A phenylalanine lay exposed on the β-sheet of the target, a bacterial cold shock domain-containing protein, with two more phenylalanines beside it and lysines and arginines around the rim. The binder set against this patch was a nanobody of 122 residues.

Target sequence: MASTNGTVKRLVSDKGFGFVAAADGNEYFFHQSSCAVPFDQLREGDSVTFETGQGPKGPRAENVRKSGS

Starting nanobody: QVQLVESGGGSVQPGESLRLSCQASGRIDDLEAVAWYRQAPGKQRELVARISSSGSTYYGDSAWGRFTISRDNTRNTVYLQMTSLNVEDTAVYYCNGFSVEGGSYEGLTDYWGRGTQVTVSS

Predicted complex (target, then binder):
């Protein structure tokens, strides 16, 4: 399974990126270009589903979308 | 540690072009994104353009189809090609980058250059 469940932990909305936390406690960076929903509709605490990927210095979340969509 | 050094600024006449360079002392491909900001006297710093590690670009309103951001990993440099300059483009232009060690906010490091002056006057 490529999909992972998690929660939006932090948004840096003025710079267009954020961080999600998976159920196991690991965090993943994501850029707004990796969102399947409009970035401005995300709020800290939202339940999301995403695929994990690898960025330059660590893990990333890709195809970030709200859970139950 | 990454140091960002801007160059290519100067004085030009309206309608002319300049290319700014932002050279990194470390590996530029370790950065999640590199951006150009500018600040005119008495104004707030504003985003001009951003390029991500995957090559995705974003342009602020001030760039309006006149500026192009690009990245050359072999030269460890990000460029801002500016065309059709006008007096309102006069500002100090800053290079900004950030990296995220691991996947968490605690691993975020933000880097700023010292800026390069662009002056557009007749």

Every structure and every change in binding described here was computed, not measured. Residues are numbered sequentially along each chain, not by an antibody scheme.

That phenylalanine was the target's Phe29, and its companions were Phe17 and Phe19. In the starting model the nanobody's CDR3 lay across all three, while CDR1 reached toward the target's Lys57 and Arg60, and CDR2 toward its Lys15. Each mutant was made from the running best and compared with it.

## Position 110

With aspartate 110 changed to serine, the running best was predicted to remain the better binder. Asp110, in CDR3, had formed a salt bridge with the target's Lys15, whereas the mutant could not be placed reliably on the target. Serine is short and neutral, so the missing charge pair was a plausible cause.

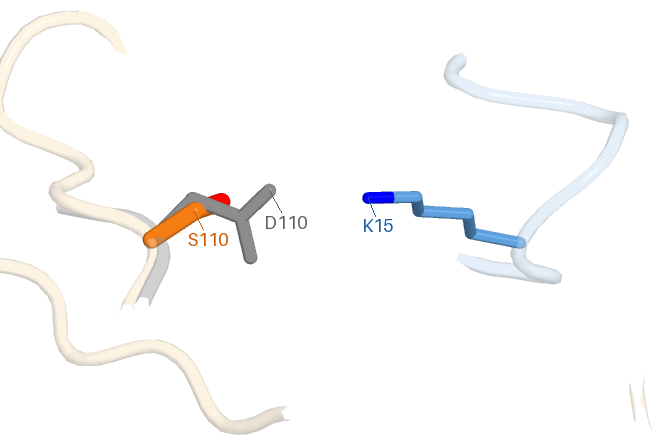
Aspartate 110 to serine, laid onto the earlier pose beside the target's Lys15, with the old side chain gray, the new one orange and the target blue. The close-ups each come from a single predicted structure, whose polar contacts are dashed; a bond that most other predictions lack is treated as absent in the text.

## Position 32

For the binder carrying glutamate 32 to leucine, predicted association was strongly disfavored relative to the running best. This CDR1 glutamate had rested against the target's Phe29 and Pro56 and paired with its Arg60. The mutant gave no dependable pose. Leucine can cover a ring but cannot answer an arginine's charge, which probably mattered here.

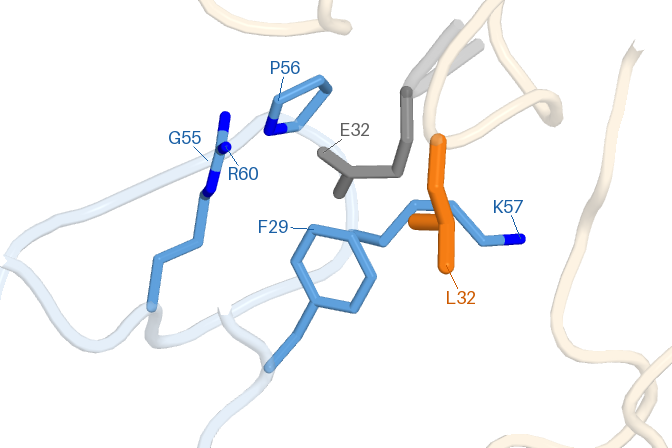
Glutamate 32 to leucine, with the target's Phe29, Pro56, Lys57 and Arg60.

## Position 50

Arginine 50 to glutamine was flagged as a predicted gain in affinity. In CDR2, Arg50 had lain against the target's Lys15 and hydrogen-bonded to its backbone. Glutamine kept that bond and added bonds to the target's His31 and Gln32, while the binder's Tyr58 settled against His31 and Ser33, bonding to the serine's backbone. A neutral amide likely suited this polar edge better than a positive charge beside a lysine. The mutant became the running best.

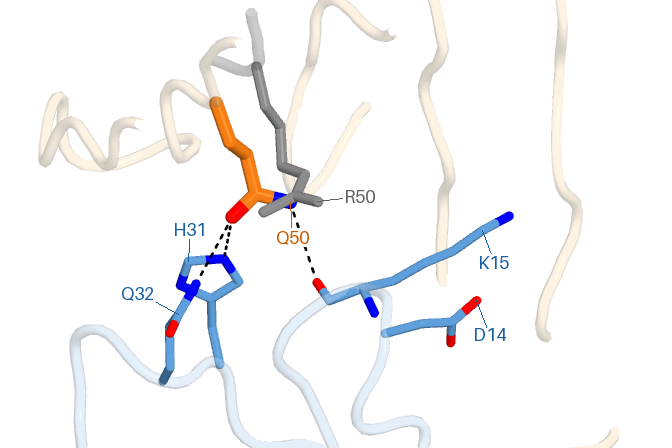
Arginine 50 to glutamine, with the target's Asp14, Lys15, His31 and Gln32.

## Position 50 again

In the glutamine 50 to alanine mutant, predicted recognition of the target was poorer. Alanine made no lasting contact, and Tyr58 came away from the target's His31 and Ser33, although the binder's Tyr105 picked up the target's Val12. Alanine also lacks arginine's charge, so the glutamine's advantage seemed to depend on its own hydrogen bonds. Gln50 stayed.

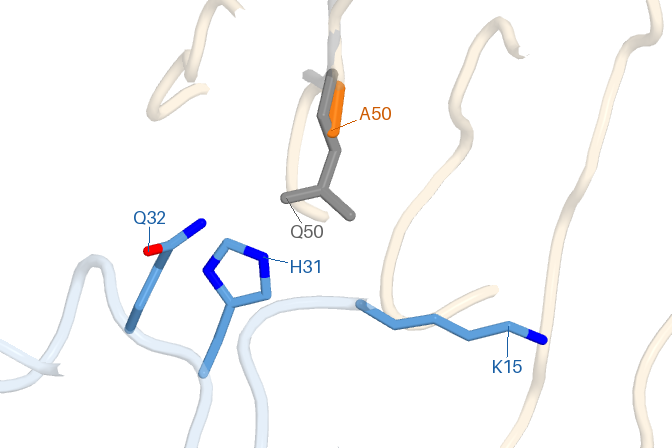
Glutamine 50 to alanine, with the target's Lys15, His31 and Gln32.

## Positions 100 and 110

Introducing valine 100 to isoleucine together with aspartate 110 to isoleucine lowered the predicted affinity. Both sat in CDR3. Ile100 covered the target's Phe19 and Phe29 as valine had, while Ile110 touched its Lys15 without the salt bridge. Losing that bridge would fit the earlier serine result, but the two mutations could not be separated, and neither was kept.

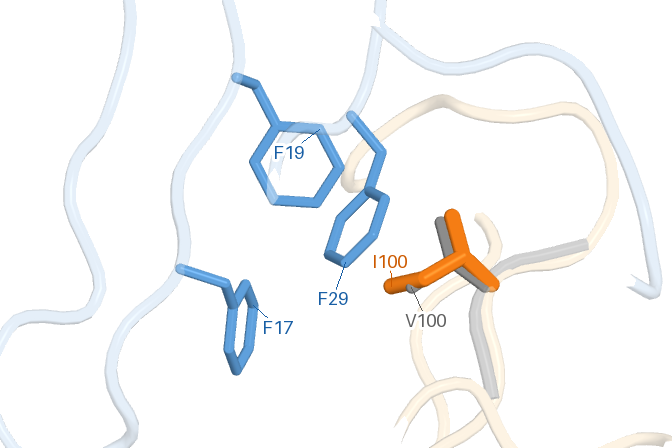
Valine 100 to isoleucine, with the target's Phe17, Phe19 and Phe29.

## Position 108

With leucine 108 changed to glutamate, the running best was by far the better binder in the prediction. Leu108, in CDR3, had leaned on the target's Phe17, and the mutant found no convincing pose. Pressing a carboxylate against an aromatic face would cost it water and offer little in return, even on a target with a basic rim.

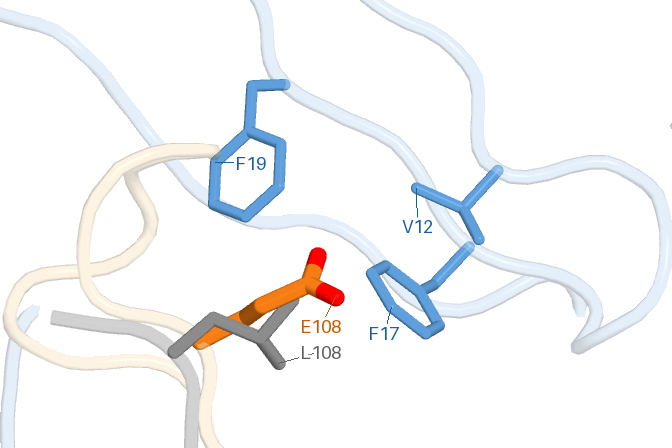
Leucine 108 to glutamate, laid onto the earlier pose near the target's Val12, Phe17 and Phe19.

## Position 100

For the binder carrying valine 100 to threonine, computed association was disfavored. Threonine still met the target's Phe19 and Phe29, but the binder's Ser104 lost touch with the target's Glu27. Threonine has nearly valine's shape, with a hydroxyl in place of a methyl, so the result suggested that these rings preferred a nonpolar partner. Valine was retained.

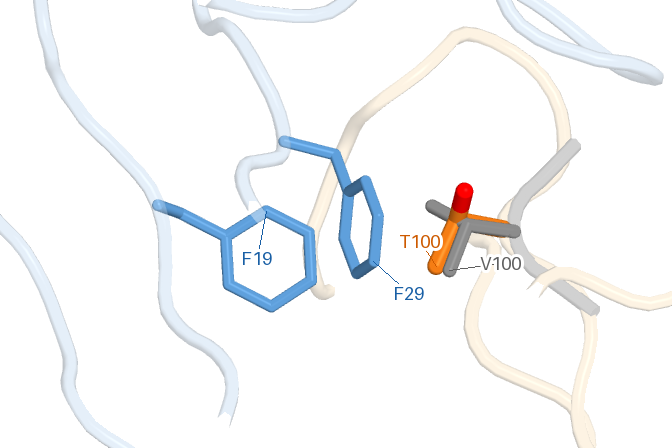
Valine 100 to threonine, with the target's Phe19 and Phe29.

## Position 29

Aspartate 29 to glycine registered as making little difference to predicted affinity. This CDR1 position only grazed the target's Pro56, with or without a side chain, so the aspartate apparently contributed little. The running best stood.

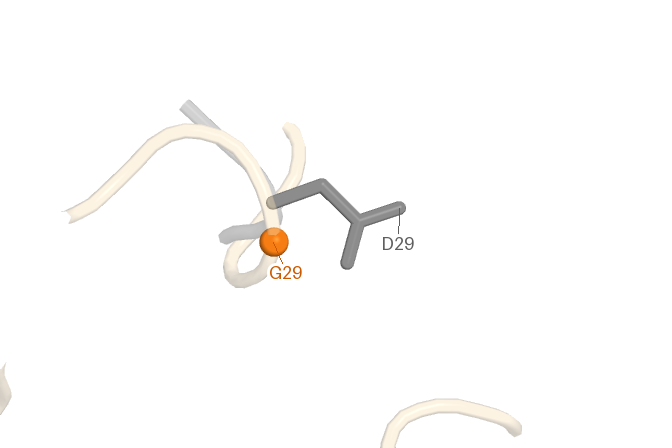
Aspartate 29 to glycine, with no target residue near enough to be drawn.

## Position 108 again

In the leucine 108 to phenylalanine mutant, predicted recognition was essentially intact. The ring kept leucine's contact with the target's Phe17 and reached its Lys15, against which the binder's Asp110 now also packed. A larger hydrophobic group evidently fitted, but the added contacts brought no clear benefit, and leucine remained in the running best.

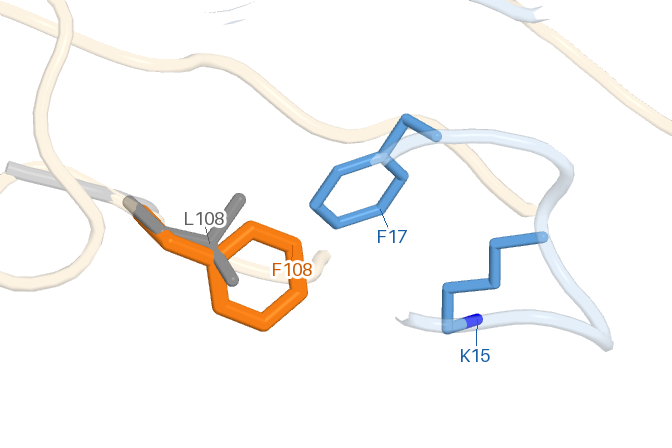
Leucine 108 to phenylalanine, with the target's Lys15 and Phe17.

## Positions 30 and 33

Introducing aspartate 30 to tyrosine and alanine 33 to lysine, both in CDR1, sharply lowered the predicted affinity. Asp30 had lain against the target's Lys57, and Ala33 had just brushed its His31. No trustworthy pose emerged for the mutant. A long, positive side chain might have been hard to house near the target's lysines, but this pair alone could not show which mutation was responsible.

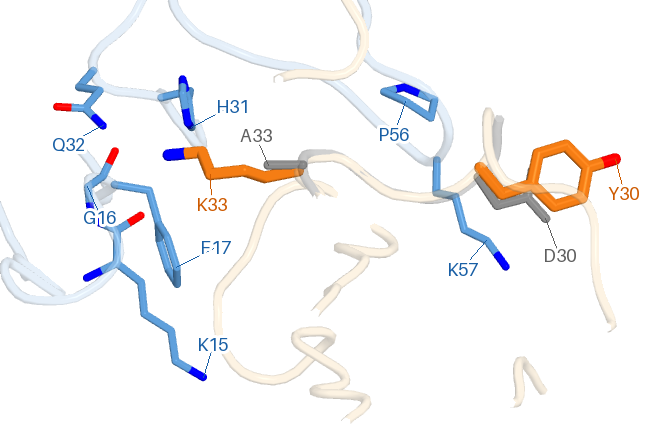
Alanine 33 to lysine and aspartate 30 to tyrosine, laid onto the earlier pose near the target's Lys15, Phe17, His31 and Lys57.

## Positions 30 and 31

With aspartate 30 changed to tyrosine and leucine 31 to phenylalanine, the running best was predicted to be outperformed. Tyr30 lay along the target's Lys57, as aspartate had, and added a hydrogen bond from its own backbone. Leu31 had skimmed the target's Pro56, while Phe31 made no persistent contact. The binder's Glu32 traded Pro56 for a salt bridge with Lys57, and its Tyr105 gained the target's Val12.

CDR1 seemed to have reseated itself, though neither mutation could take sole credit. Both were carried forward. Since tyrosine was acceptable here, suspicion for the previous mutant fell mainly on Lys33.

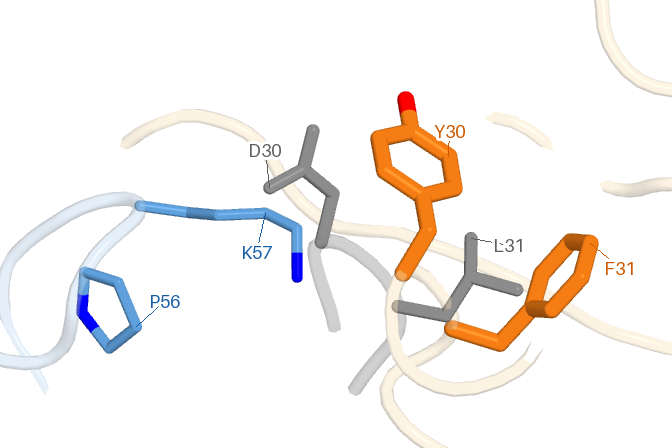
Aspartate 30 to tyrosine and leucine 31 to phenylalanine, with the target's Pro56 and Lys57.

## Positions 104 and 108

For the binder carrying serine 104 to threonine and leucine 108 to lysine, modelled association was heavily disfavored. These CDR3 residues had touched the target's Glu27 and Phe17, respectively, and the mutant's placement was too uncertain to interpret. As with glutamate, a charge at 108 probably suited Phe17 poorly, although the threonine may have shared the blame.

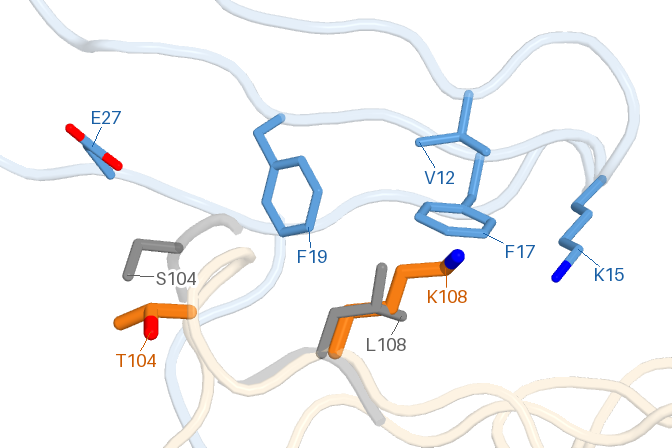
Serine 104 to threonine and leucine 108 to lysine, laid onto the earlier pose near the target's Lys15, Phe17, Phe19 and Glu27.

## Position 54

Serine 54 to asparagine came out as roughly neutral for predicted affinity. The CDR2 serine had scarcely reached the target's Ser33, and the longer asparagine hydrogen-bonded to it. A bond at the edge of an interface may do little more than replace one to water. The mutation was not kept.

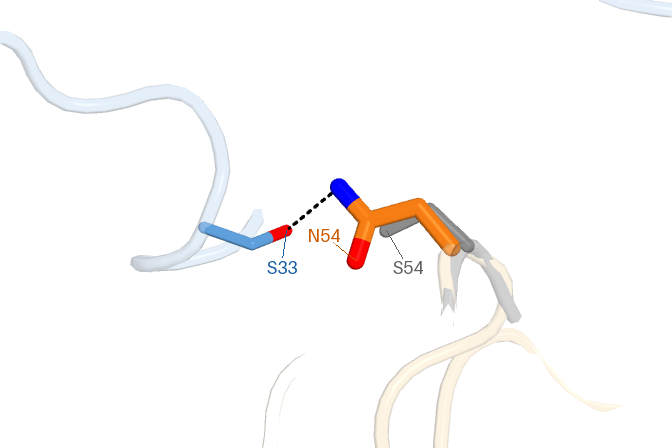
Serine 54 to asparagine, with the target's Ser33.

## Position 103

In the glycine 103 to aspartate mutant, predicted recognition was much poorer. Gly103 had joined CDR3 to a target strand through backbone-to-backbone hydrogen bonds with Tyr28 and Phe29. The mutant had no well-defined pose. Such a close approach probably left little room for a side chain, particularly an acidic one near the target's Glu27.

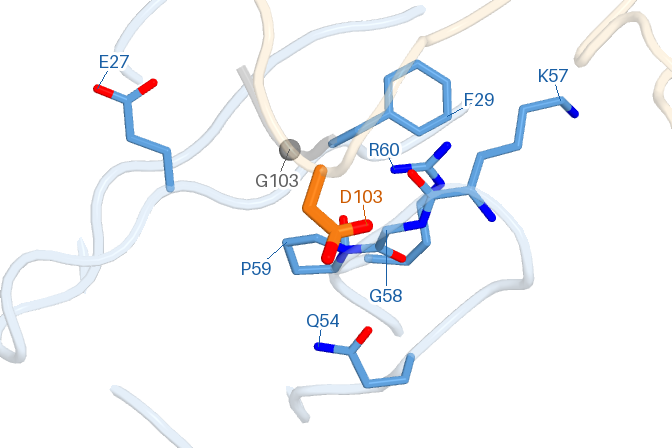
Glycine 103 to aspartate, laid onto the earlier pose near the target's Glu27, Phe29, Lys57 and Arg60.

## Position 98

Introducing phenylalanine 98 to asparagine cut the predicted affinity steeply. This CDR3 ring had bridged the target's Phe17 and Phe29, and without it the binder could not be positioned with any certainty. A small polar amide would presumably have left the middle of the aromatic patch poorly covered.

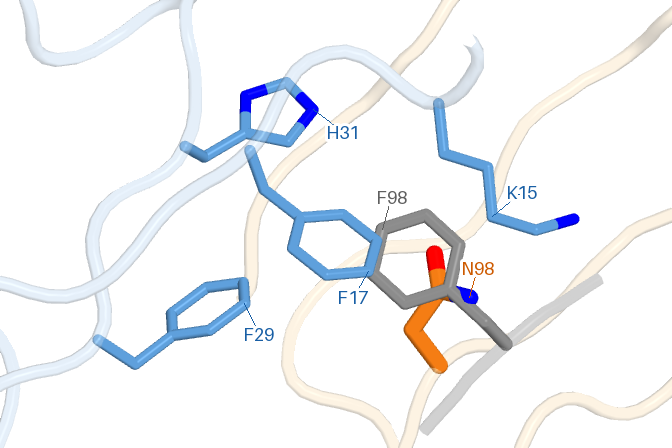
Phenylalanine 98 to asparagine, with the target's Lys15, Phe17, Phe29 and His31.

## Position 108 with Tyr30 and Phe31

When leucine 108 to phenylalanine was made in the binder now carrying Tyr30 and Phe31, the mutant was predicted to outperform the running best. As before, the ring extended leucine's contact with the target's Phe17 to Lys15. This time the binder's Asn96 also hydrogen-bonded to Lys15, and its Phe98 closed against the same lysine.

The altered CDR1 may have seated the binder so that CDR3 could enclose Lys15, though the contacts did not establish why the two backgrounds responded differently. Phe108 joined the running best.

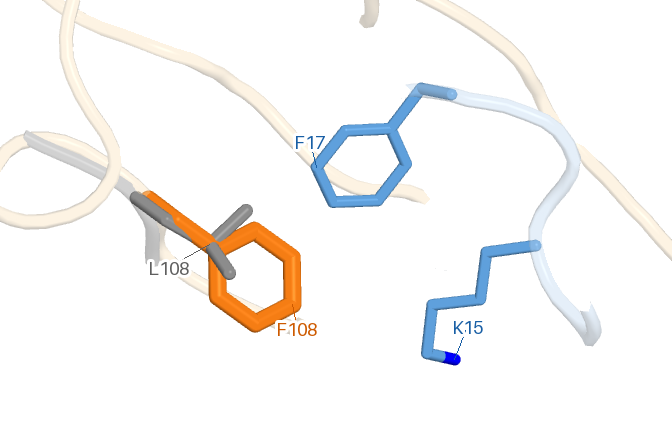
Leucine 108 to phenylalanine, with the target's Lys15 and Phe17.

## Position 30

For the binder carrying tyrosine 30 to methionine, predicted association was greatly disfavored. Methionine touched the target's Lys57 but lacked the backbone hydrogen bond to it. The binder's Glu32 gave up its salt bridge with Lys57 and returned to Pro56, while its Glu101 went from packing against that lysine to pairing with its charge. Val100 lost a backbone bond to the target's Arg60.

Methionine has the same backbone as tyrosine, so the ring had probably helped indirectly, by holding this arrangement in place. Tyr30 stayed.

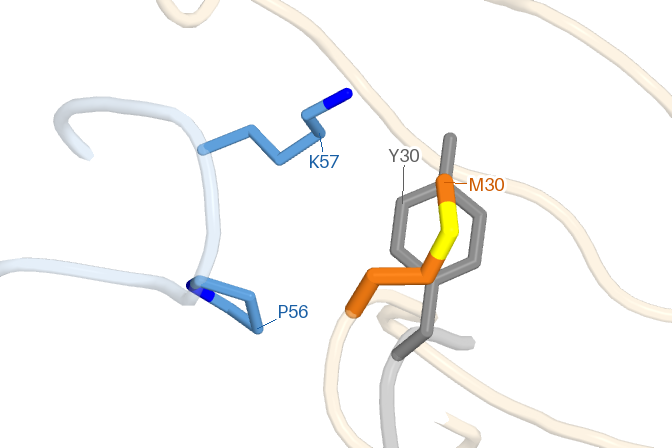
Tyrosine 30 to methionine, with the target's Pro56 and Lys57.

## Position 98 again

Phenylalanine 98 to tryptophan was flagged as a predicted loss of affinity. The indole kept the contacts with the target's Lys15, Phe17 and Phe29 and added His31. However, the binder's Gly103 lost its backbone bonds to the target's Tyr28 and Phe29, and Glu32 lost its salt bridge to Lys57. The bigger ring seemed to prop the interface open, and phenylalanine was retained.

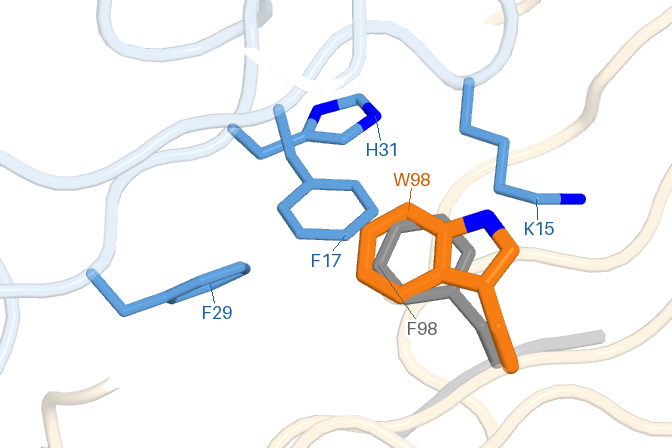
Phenylalanine 98 to tryptophan, with the target's Lys15, Phe17, Phe29 and His31.

## Positions 105 and 108

In the mutant combining tyrosine 105 to isoleucine with phenylalanine 108 to alanine, predicted recognition was far poorer. Ile105 kept the target's Arg10 and Phe19 but lost Val12, and Ala108 held neither Lys15 nor Phe17. The binder's Glu32 and Ala33 moved onto Phe17, its Tyr37 switched from the backbone of the target's Asp14 to the side chain, and Gln50 lost its bonds to His31 and Gln32. Removing both CDR3 rings apparently let the binder shift, though their separate shares were unknown. Neither mutation was kept.

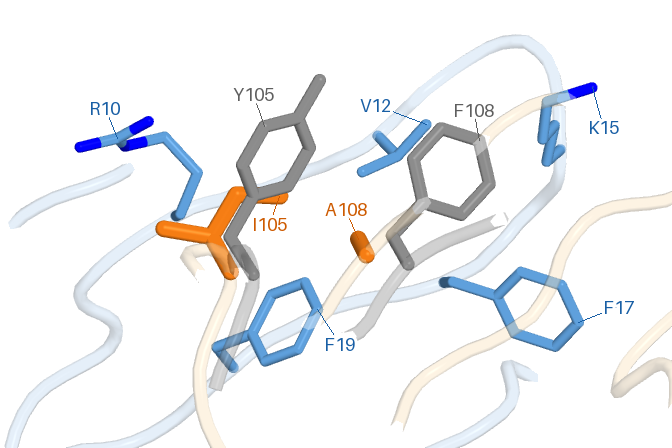
Tyrosine 105 to isoleucine and phenylalanine 108 to alanine, with the target's Arg10, Val12, Lys15, Phe17 and Phe19.

## The resulting design

The best design overall carried aspartate 30 to tyrosine, leucine 31 to phenylalanine, arginine 50 to glutamine and leucine 108 to phenylalanine. It was predicted to bind far better than the starting nanobody, and its interface was modelled with confidence.

Final nanobody: QVQLVESGGGSVQPGESLRLSCQASGRIDYFEAVAWYRQAPGKQRELVAQISSSGSTYYGDSAWGRFTISRDNTRNTVYLQMTSLNVEDTAVYYCNGFSVEGGSYEGFTDYWGRGTQVTVSS

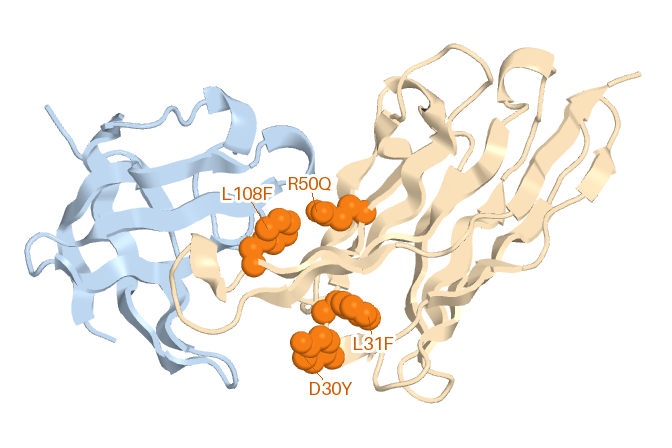
The whole final complex, with the target pale blue, the binder pale orange and the side chains that differ from the start as orange spheres.

## What the target wanted

The predictions favored a close-fitting, nonpolar CDR3 over the target's Phe17, Phe19 and Phe29. That meant phenylalanine at binder position 98, valine at 100, and a hydrophobic residue at 108, where phenylalanine pulled ahead only after CDR1 had changed. Tyr105 covered the target's Arg10, Val12 and Phe19, though it was never changed alone. Glycine at 103 appeared necessary for backbone pairing with the target's strand.

Around that core, they favored acids facing the basic rim, with the binder's Glu32 against Lys57 and Arg60 and its Asp110 against Lys15. Glutamine at 50 suited the polar edge at the target's His31 and Gln32, and tyrosine at 30, accompanied by Phe31, suited the Lys57 loop.

They disfavored polar or charged side chains over the aromatic patch, extra bulk at 98 or 103, loss of either rim acid, and probably lysine at 33. The peripheral changes at 29 and 54 made little difference, and an added contact was no sign of better predicted binding when it cost the backbone bonds and salt bridges already in place.